The target is a PUM-HD domain-containing protein from Pentapetalae.

Target sequence: MKLASSGGEPCIKKFLEYDIIPELFKMMQSTIAELQDSAYTTLHQMLFGNGGVLILQRILQMGIIERLAHSIDSSKSMKTREVNVHCVLDIVELGNKACLERMFSLQLVEKLVSIEKASGGSGETLVGLLKGMDRCKNLSTAERRVMKQQVVRKVRATLKGYKFEAQILAAVDACVSEGSKGASSSASGRRRK

Starting minibinder: MKKKKKLDKEQAKALSKLIKITKKILKENKKKNHERYSKAALKFIRKFLKIAKKDKKIIRKIL

A model of the two together, with the target as the first chain:
């Protein structure tokens, strides 16, 4: 549930004033799935709500991006991984070039592909990542283009041999082309053959 | 096993602090001359308080 635009920011400011982020971070380190779920769900709701950008700096200070990458690798709960993915997508939209570069160095793109493969998915998470980059206001046009190309390269490399490889690449390529206005469609994968 | 029990105790303390802080934040909405939280924000705060209390019960069972 999204915090309302008119009243959500005062609530987020209070969470910052009382500095609850370190306590959520302690919960993210729990070996109990329910506690991890609760912490990441709360983080997602704070980031998704109005004023989410206000907590982003604190999240970066705490090393929560690194914790998300670790949780995606180590969690035995698909539910927790799904919430982790939502948090990653929130951060992509709210962040900047440096934030995305940090995510790349943690191999988060490759980890998202692995989750897609494990769930038998059709590429919705990867499309969500690219559309989040389109909505990110802290990237220049040139930065966005370069970084989206980097995402596509990482996706291609990690999808190699997956049974829905062609379908997912078509969706991903369409997403990159759409960002350049009136670009081509589902046929882009065939052109690369 | 002492390392796991120490970590569980830290998490129980974190939950107690979260509950205390969240109750305080909720009470501030009732004060005059303060900007009111929206209905959606109040729903979130109350849901978070409920979840934190539930999580505290879970961790207390394993301590």
């Amino acid at each position: 549930m999204k915090l309302a635009s008119s009243g959500g920011e005062p609530c987020i400011k209070k969470f910052l004033e009382y500095d609850i982020i370190p306590e959520l971070f302690k919960m993210m380190q729990s070996t109990i799935a329910e506690l991890q779920d609760s912490a990441y769900t709360t983080l997602h709701q704070m980031l998704f709500g109005n004023g989410g950008v206000l907590i982003l700096q604190r999240i970066l200070q705490m090393g929560i991006i690194e914790r998300l990458a670790h949780s995606i690798d180590s969690s035995k709960s698909m539910k927790t991984r799904e919430v982790n993915v939502h948090c990653v997508l929130d951060i992509v939209e709210l962040g900047n070039k440096a934030c995305l570069e940090r995510m790349f160095s943690l191999q988060l793109v490759e980890k998202l592909v692995s989750i897609e493969k494990a769930s038998g998915g059709s590429g919705e998470t990867l499309v969500g990542l690219l559309k989040g980059m389109d909505r990110c206001k802290n990237l220049s046009t040139a930065e966005r283009r370069v970084m989206k190309q980097q995402v596509v390269r990482k996706v291609r490399a990690t999808l190699k041999g997956y049974k829905f490889e062609a379908q997912i690449l078509a969706a991903v390529d369409a997403c990159v082309s759409e960002g350049s206005k009136g670009a081509s469609s589902s046929a882009s994968g065939r052109r690369r053959k | 096993m002492k390392k796991k029990k120490k970590l569980d105790k830290e998490q129980a303390k974190a939950l107690s602090k979260l509950i205390k802080i969240t109750k305080k934040i909720l009470k501030e909405n009732k004060k005059k001359n303060h900007e009111r939280y929206s209905k959606a924000a109040l729903k979130f705060i109350r849901k978070f308080l409920k979840i934190a209390k539930k999580d505290k019960k879970i961790i207390r069972k394993i301590l």

Every structure here, and every gain, loss or tie in binding, is a computational estimate rather than a measurement.

The first design combines I25V, E28K, A41K and I51E. In the starting binder, our template, Ile25 packs on target Lys14, Phe15 and Tyr18, while Glu28 salt-bridges that lysine and hydrogen-bonds that tyrosine. Ala41 grazes target Cys11, and Ile51 meets target Ser38. Predicted affinity falls sharply, and no reliable pose emerges. Putting lysine opposite lysine is one plausible cause.

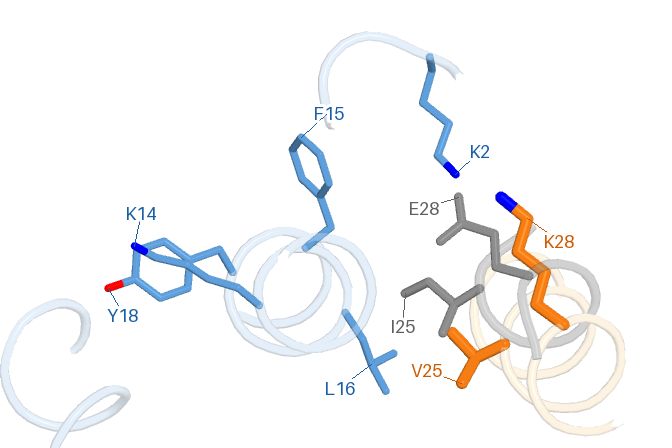
I25V and E28K by target Lys14, Phe15 and Tyr18, with old side chains gray, new ones orange and target residues blue. These views use one predicted model apiece and draw its polar contacts as dashes; the text goes by what most predictions agree on, which may be fewer bonds.

Next come K4E, Q11E, L15H and K17E. Binder Lys4 brushes target Thr31, Gln11 hydrogen-bonds target Ser30 and the Lys26 backbone, Leu15 lies on target Met27, and Lys17 pairs with target Glu23. The set is predicted to be very harmful to binding, leaving no trustworthy placement. Turning a salt bridge into two facing acids could contribute, as could the loss of hydrophobic leucine.

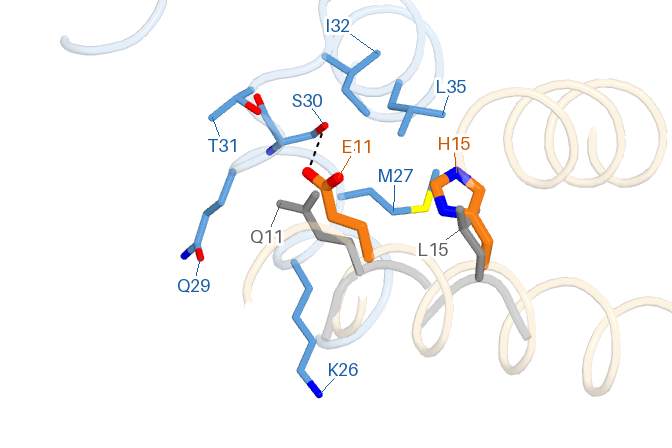
Q11E and L15H near target Lys26, Met27 and Ser30.

A41E and F48W both alter the binder's second helix, where Ala41 skims target Leu3, Gly7 and Cys11, and Phe48 rests on target Leu24 and Thr42. Computed engagement is far below the template's, with no settled pose. Both side chains grow, so crowding is possible, but neither can be singled out.

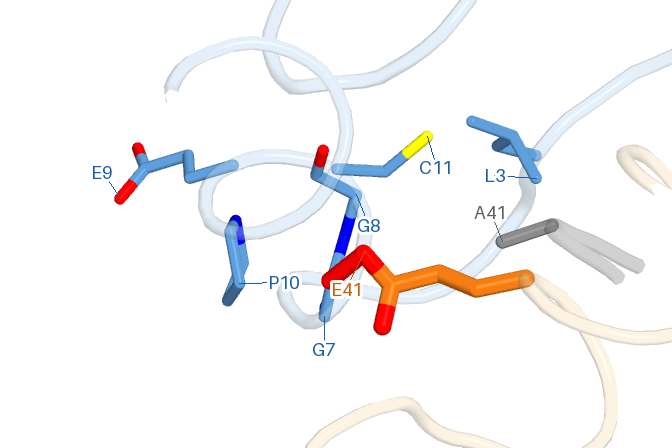
A41E beside target Leu3, Gly7 and Cys11.

Another design pairs F48W with I62Y, near the binder's C-terminus, where Ile62 touches target Ile32. The predicted verdict is strongly destabilizing. Yet Trp48 still meets target Leu24 and Thr42, Tyr62 still meets target Ile32, and only binder Glu28's packing on target Lys14 goes. The contacts do not explain so large a drop.

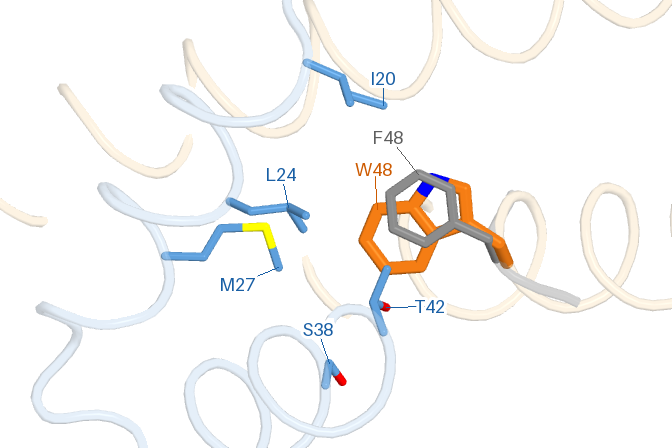
F48W with target Leu24 and Thr42.

I25A and E28V revisit the binder residues around target Lys14 and Tyr18. They come with I45L and I59V, replacing isoleucines that touch target Cys11 and target Ile32 and Leu35, respectively. The modeled complex is greatly destabilized. Ala25 keeps only target Phe15, Val28 loses the salt bridge and hydrogen bond, and Val59 lets go of target Ile32. Leu45 and Ile21 pick up target Phe15, apparently too little compensation.

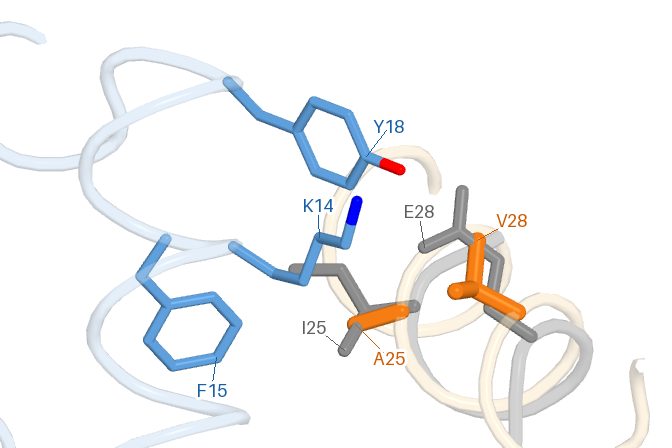
I25A and E28V facing target Lys14, Phe15 and Tyr18.

K24R changes a lysine lying against target Tyr18, and A41V enlarges the alanine near target Cys11. With both present, predicted binding is much diminished, and the binder finds no dependable pose. The mutations look mild, and the original contacts offer no clear explanation.

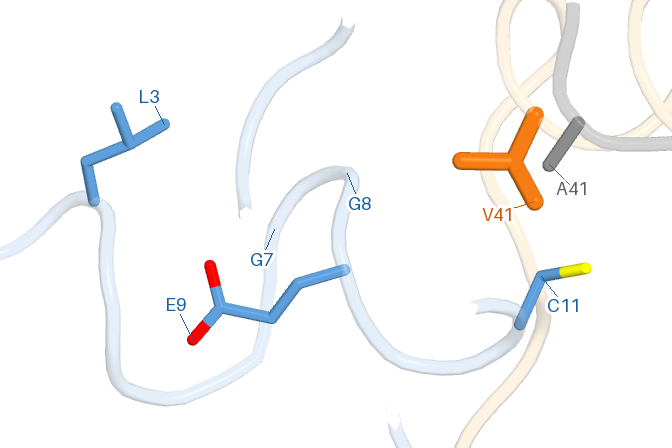
A41V near target Leu3, Gly7 and Cys11.

L18R replaces a first-helix leucine on target Ile20 and Glu23, while D55F replaces a second-helix aspartate that packs on target Leu35 and hydrogen-bonds target Ser38. Predicted affinity declines steeply, without a credible complex. Arginine may bring charge into a hydrophobic contact, and phenylalanine cannot supply the hydrogen bond.

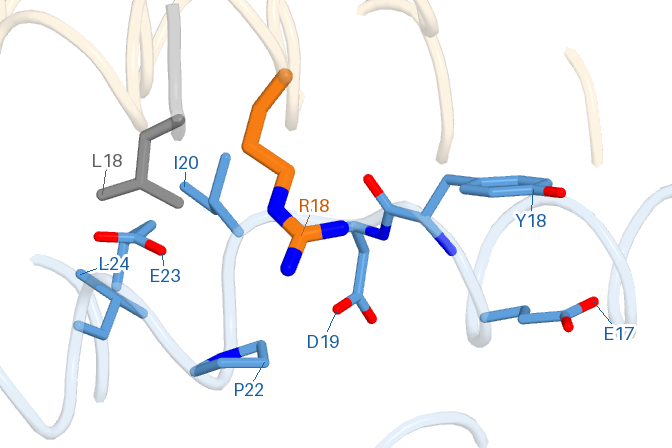
L18R among target Ile20, Glu23 and Leu24.

D8Y and L18I sit on the first helix, where Asp8 has no steady partner and Leu18 touches target Ile20 and Glu23. The pair is predicted to benefit binding and becomes the template. Tyr8 reaches target Ile32, and Ile18 keeps the leucine's partners. Binder Phe44 adds target Cys11, and Phe48 adds target Phe15 and Ile20. This wider hydrophobic contact may outweigh the loss of binder Gln11's hydrogen bond to the target backbone and Glu28's packing on target Lys14, though the credit cannot be divided between the mutations.

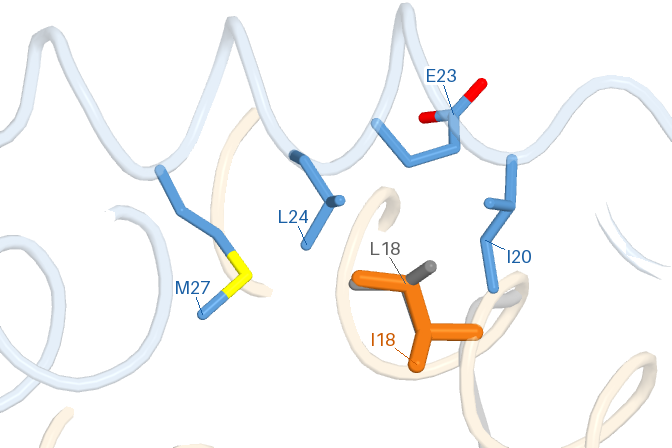
L18I alongside target Ile20 and Glu23.

On this template come A14S, L15Y, I21L and A40E. Binder Ala14 sits against target Glu23 and Lys26, Leu15 against target Met27 and Leu35, and Ile21 against target Tyr18 and Ile20, while Ala40 hardly reaches the target. Modeled engagement is greatly reduced, and the placement is uncertain. Reshaping three contacts along one helix face may spoil its fit.

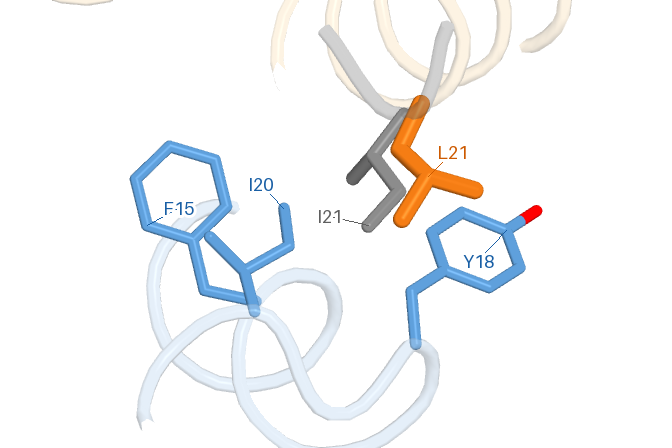
I21L with target Phe15, Tyr18 and Ile20.

D55L and I59M replace the aspartate bonded to target Ser38 and the isoleucine on target Ile32. The computed effect is heavily destabilizing. Leu55 packs on target Glu34 and Leu35, and Met59 on target Ile32 and Leu35, but the hydrogen bond is gone. Binder Phe44 and Ile58 also lose target Cys11 and Glu34, respectively. Extra hydrophobic surface here seems a poor trade for a specific polar contact.

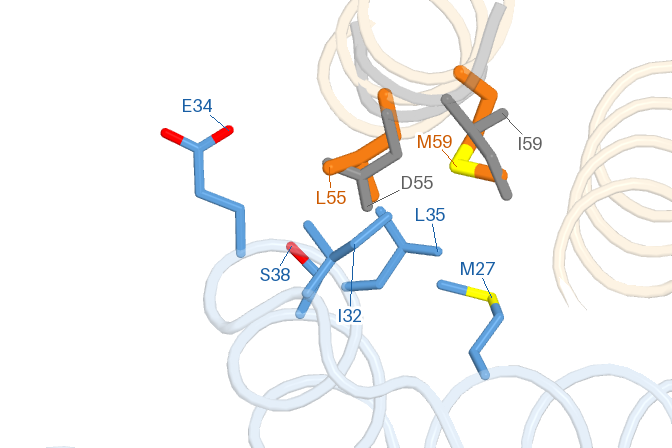
D55L and I59M by target Ile32, Glu34, Leu35 and Ser38.

L15G removes the side chain on target Met27 and Leu35, and I18F puts a ring where isoleucine meets target Ile20 and Glu23. When these are modeled, the complex is much less stable. Gly15 holds no steady contact, and Phe18 exchanges target Glu23 for Leu24. Binder Phe48 shifts from target Ile20 and Leu24 toward Gln45 and Met46, and Phe44 loses target Phe15. The new ring may displace Phe48, while glycine probably weakens the helix.

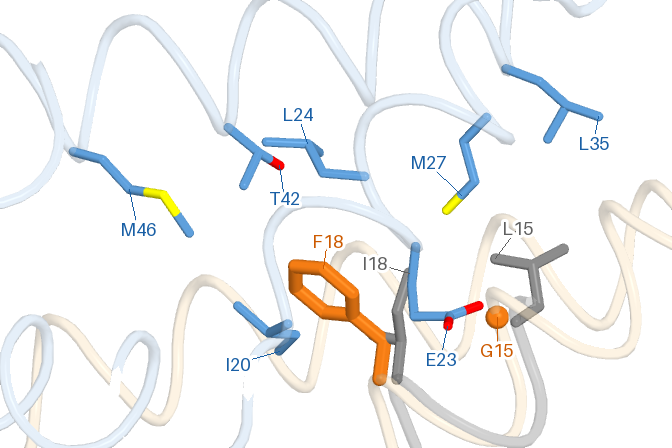
L15G and I18F near target Ile20, Leu24 and Met27.

The next design carries K4F, R36E, Y37M and I58F. Binder Lys4 grazes target Thr31. In the binder's loop, Arg36 brushes target Pro10 and Tyr37 covers target Pro10 and Cys11, while Ile58, on the second helix, meets target Glu34. Predicted binding appears diminished, though less drastically. Phe4 stays peripheral, Glu36 settles on target Pro10, Met37 adds target Lys14, and Phe58 switches to target Ile32. Binder Leu15 loses target Leu35, but the contacts give no obvious cause.

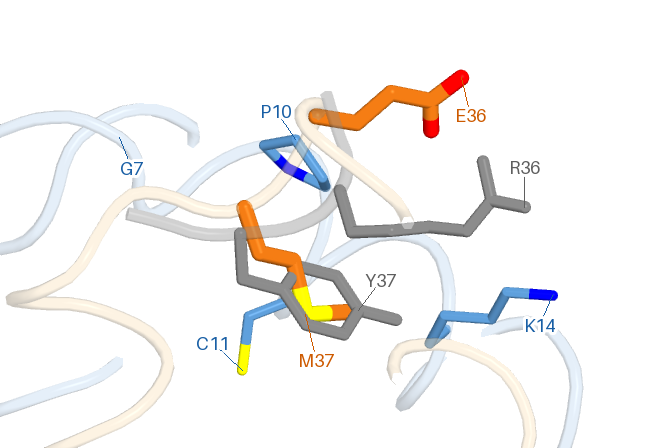
R36E and Y37M around target Pro10, Cys11 and Lys14.

F48W and I62Y now return with K27D and A40S. Binder Phe48 currently touches target Phe15, Ile20, Leu24 and Thr42, and Ile62 touches target Ile32. Lys27 has no steady partner, and Ala40 skims target Leu3 and Ala4. Predicted affinity improves, and all four mutations join the template. Trp48 keeps the phenylalanine's partners and adds target Met46, Tyr62 stays on target Ile32, and binder Ile58 and Ile59 gain target Leu35. Neither Asp27 nor Ser40 holds a steady contact. The same two aromatic mutations fared badly on the starting binder, so their effect seems to depend on context, whether Tyr8 and Ile18 or the accompanying changes.

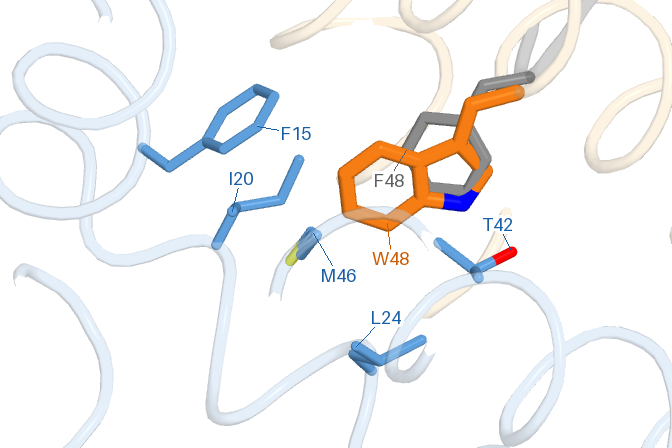
F48W amid target Phe15, Ile20, Leu24, Thr42 and Met46.

N29H alters a residue with no steady target contact, and A41D an alanine now packed on target Cys11. For predicted binding the pair is inconsequential, so the template stays. His29 remains unengaged, Asp41 adds a hydrogen bond to the target Cys11 backbone, and binder Arg36 salt-bridges target Glu9. The cost of stripping water from these charges may cancel the gain. Position 41 can evidently take more than alanine, at least on this template.

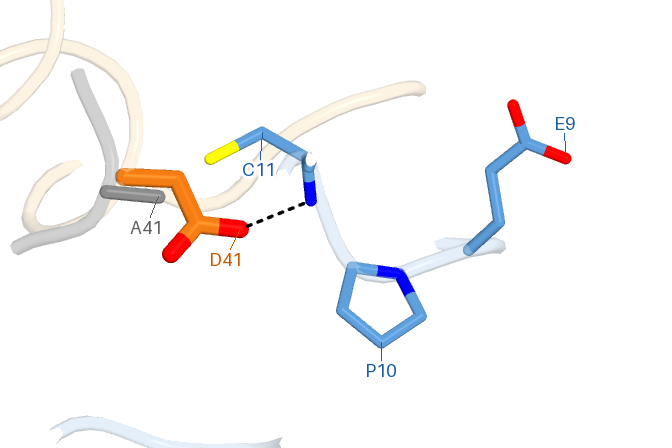
A41D next to target Glu9, Pro10 and Cys11.

A14Y and I59F put aromatic rings in place of the alanine against target Glu23 and Lys26 and the isoleucine against target Ile32 and Leu35. Computed engagement falls far below the template's, with no convincing pose. Either site may lack room for a ring.

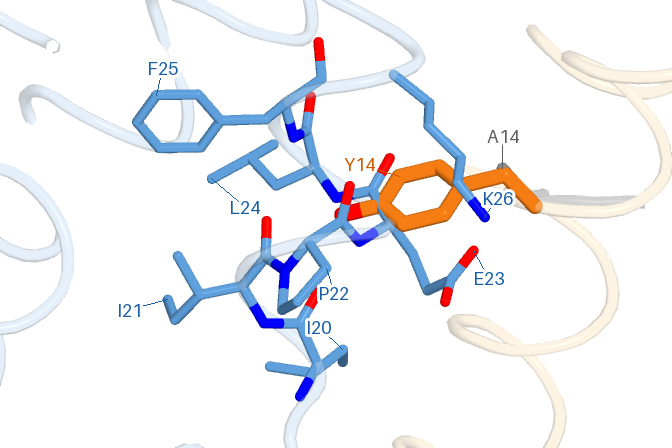
A14Y, overlaid on the template's pose, near target Glu23 and Lys26.

Those two positions change again in Q11N, A14L, I45K and I59L. Binder Gln11 packs on target Met27 and hydrogen-bonds target Ser30, and Ile45 touches target Cys11. The prediction is severely destabilizing and yields no reliable arrangement. Asparagine may fall short of the serine, and lysine brings charge to a nonpolar contact, but the effects cannot be separated.

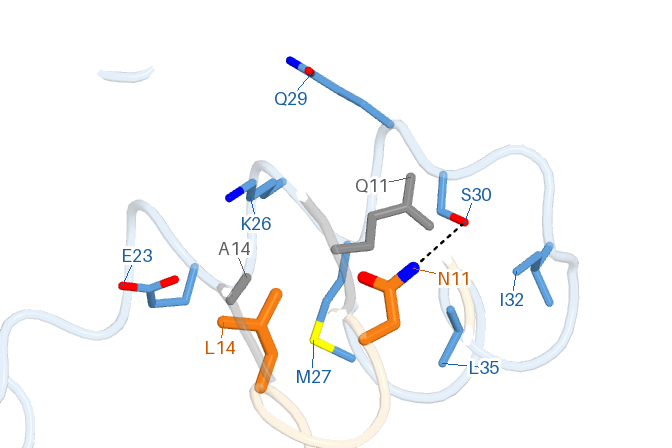
Q11N and A14L by target Glu23, Lys26, Met27 and Ser30.

L15Y, W48Y, I51V and I58L involve both helices. Binder Leu15 lies on target Met27, Trp48 spans the patch from target Phe15 to Met46, Ile51 grazes target Ser38, and Ile58 meets target Glu34 and Leu35. The modeled complex is greatly weakened. Tyr15 adds target Leu35, and Val51 and Leu58 keep the old contacts, but Tyr48 retains only target Ile20 and Thr42. Binder Phe44 and Ile59 also lose target Thr42 and Ile32, respectively. Poorer coverage of the hydrophobic center is a likely contributor.

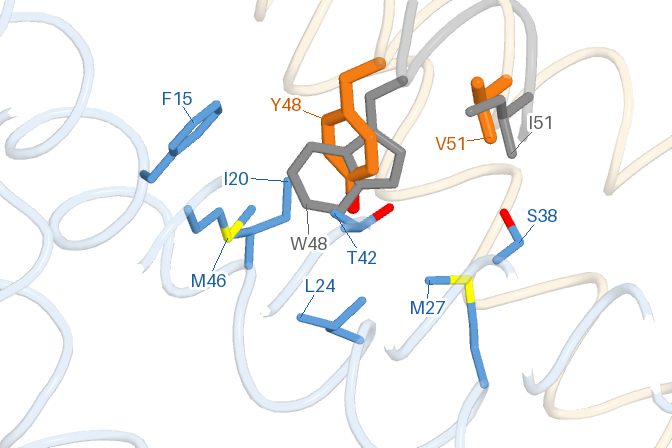
W48Y and I51V with target Phe15, Ile20, Leu24, Ser38, Thr42 and Met46.

Q11D, I18N, K24W and E35V replace the glutamine bonded to target Ser30, the isoleucine on target Ile20 and Glu23, the lysine on target Tyr18, and a loop glutamate brushing target Pro10. In their presence, predicted binding drops drastically, and no pose is well supported. Shorter, more polar side chains at 11 and 18 plausibly undermine the first helix's hold.

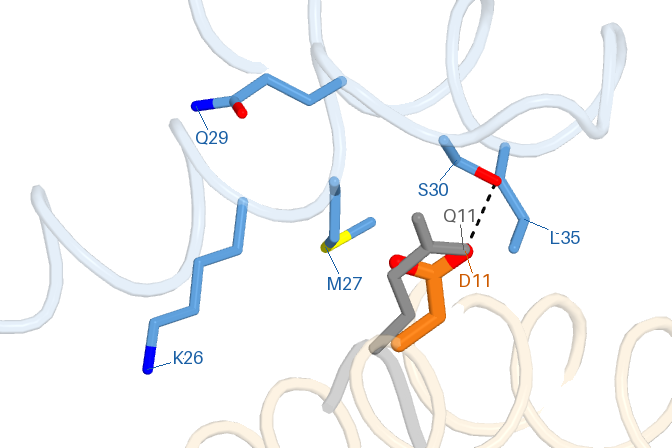
Q11D near target Lys26, Met27 and Ser30.

The best design overall is therefore the template carrying D8Y, L18I, K27D, A40S, F48W and I62Y. It is predicted to bind far better than the starting binder, with a confidently modeled interface.

Final sequence: MKKKKKLYKEQAKALSKIIKITKKILDENKKKNHERYSKSALKFIRKWLKIAKKDKKIIRKYL

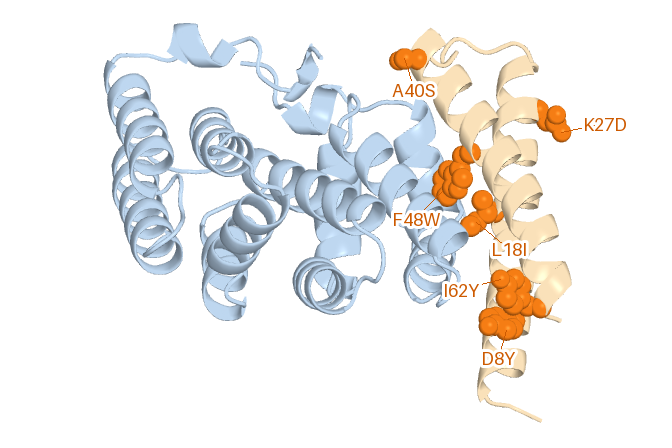
The final complex, with the target pale blue, the binder pale orange and the side chains changed from the start as orange spheres.

The predictions favor a binder that covers the target's hydrophobic center around Phe15, Ile20, Leu24, Thr42 and Met46. Binder Phe44 and Trp48 supply large rings there, though tryptophan is favored only in the final design's context. Along the first helix, Leu15, Ile18, Ile21 and Ile25 provide aliphatic packing, with a small Ala14 beside them. At one end, binder Tyr8, Ile58, Ile59 and Tyr62 gather around target Ile32 and Leu35. At the other, binder Tyr37, Ala41 and Ile45 cover target Cys11.

Around this packing, the favored designs keep matched polar partners: binder Gln11 with target Ser30, Lys17 with target Glu23, Glu28 with target Lys14 and Tyr18, and Asp55 with target Ser38. The final model also pairs binder Lys54 with target Glu34.

The predictions argue against reversing the charges at binder positions 17 and 28, giving up the hydrogen bonds at 11 and 55, making 15 or 18 polar, enlarging 14, or trimming 25. Each of these was tried only alongside other mutations, so they are cautions rather than isolated effects.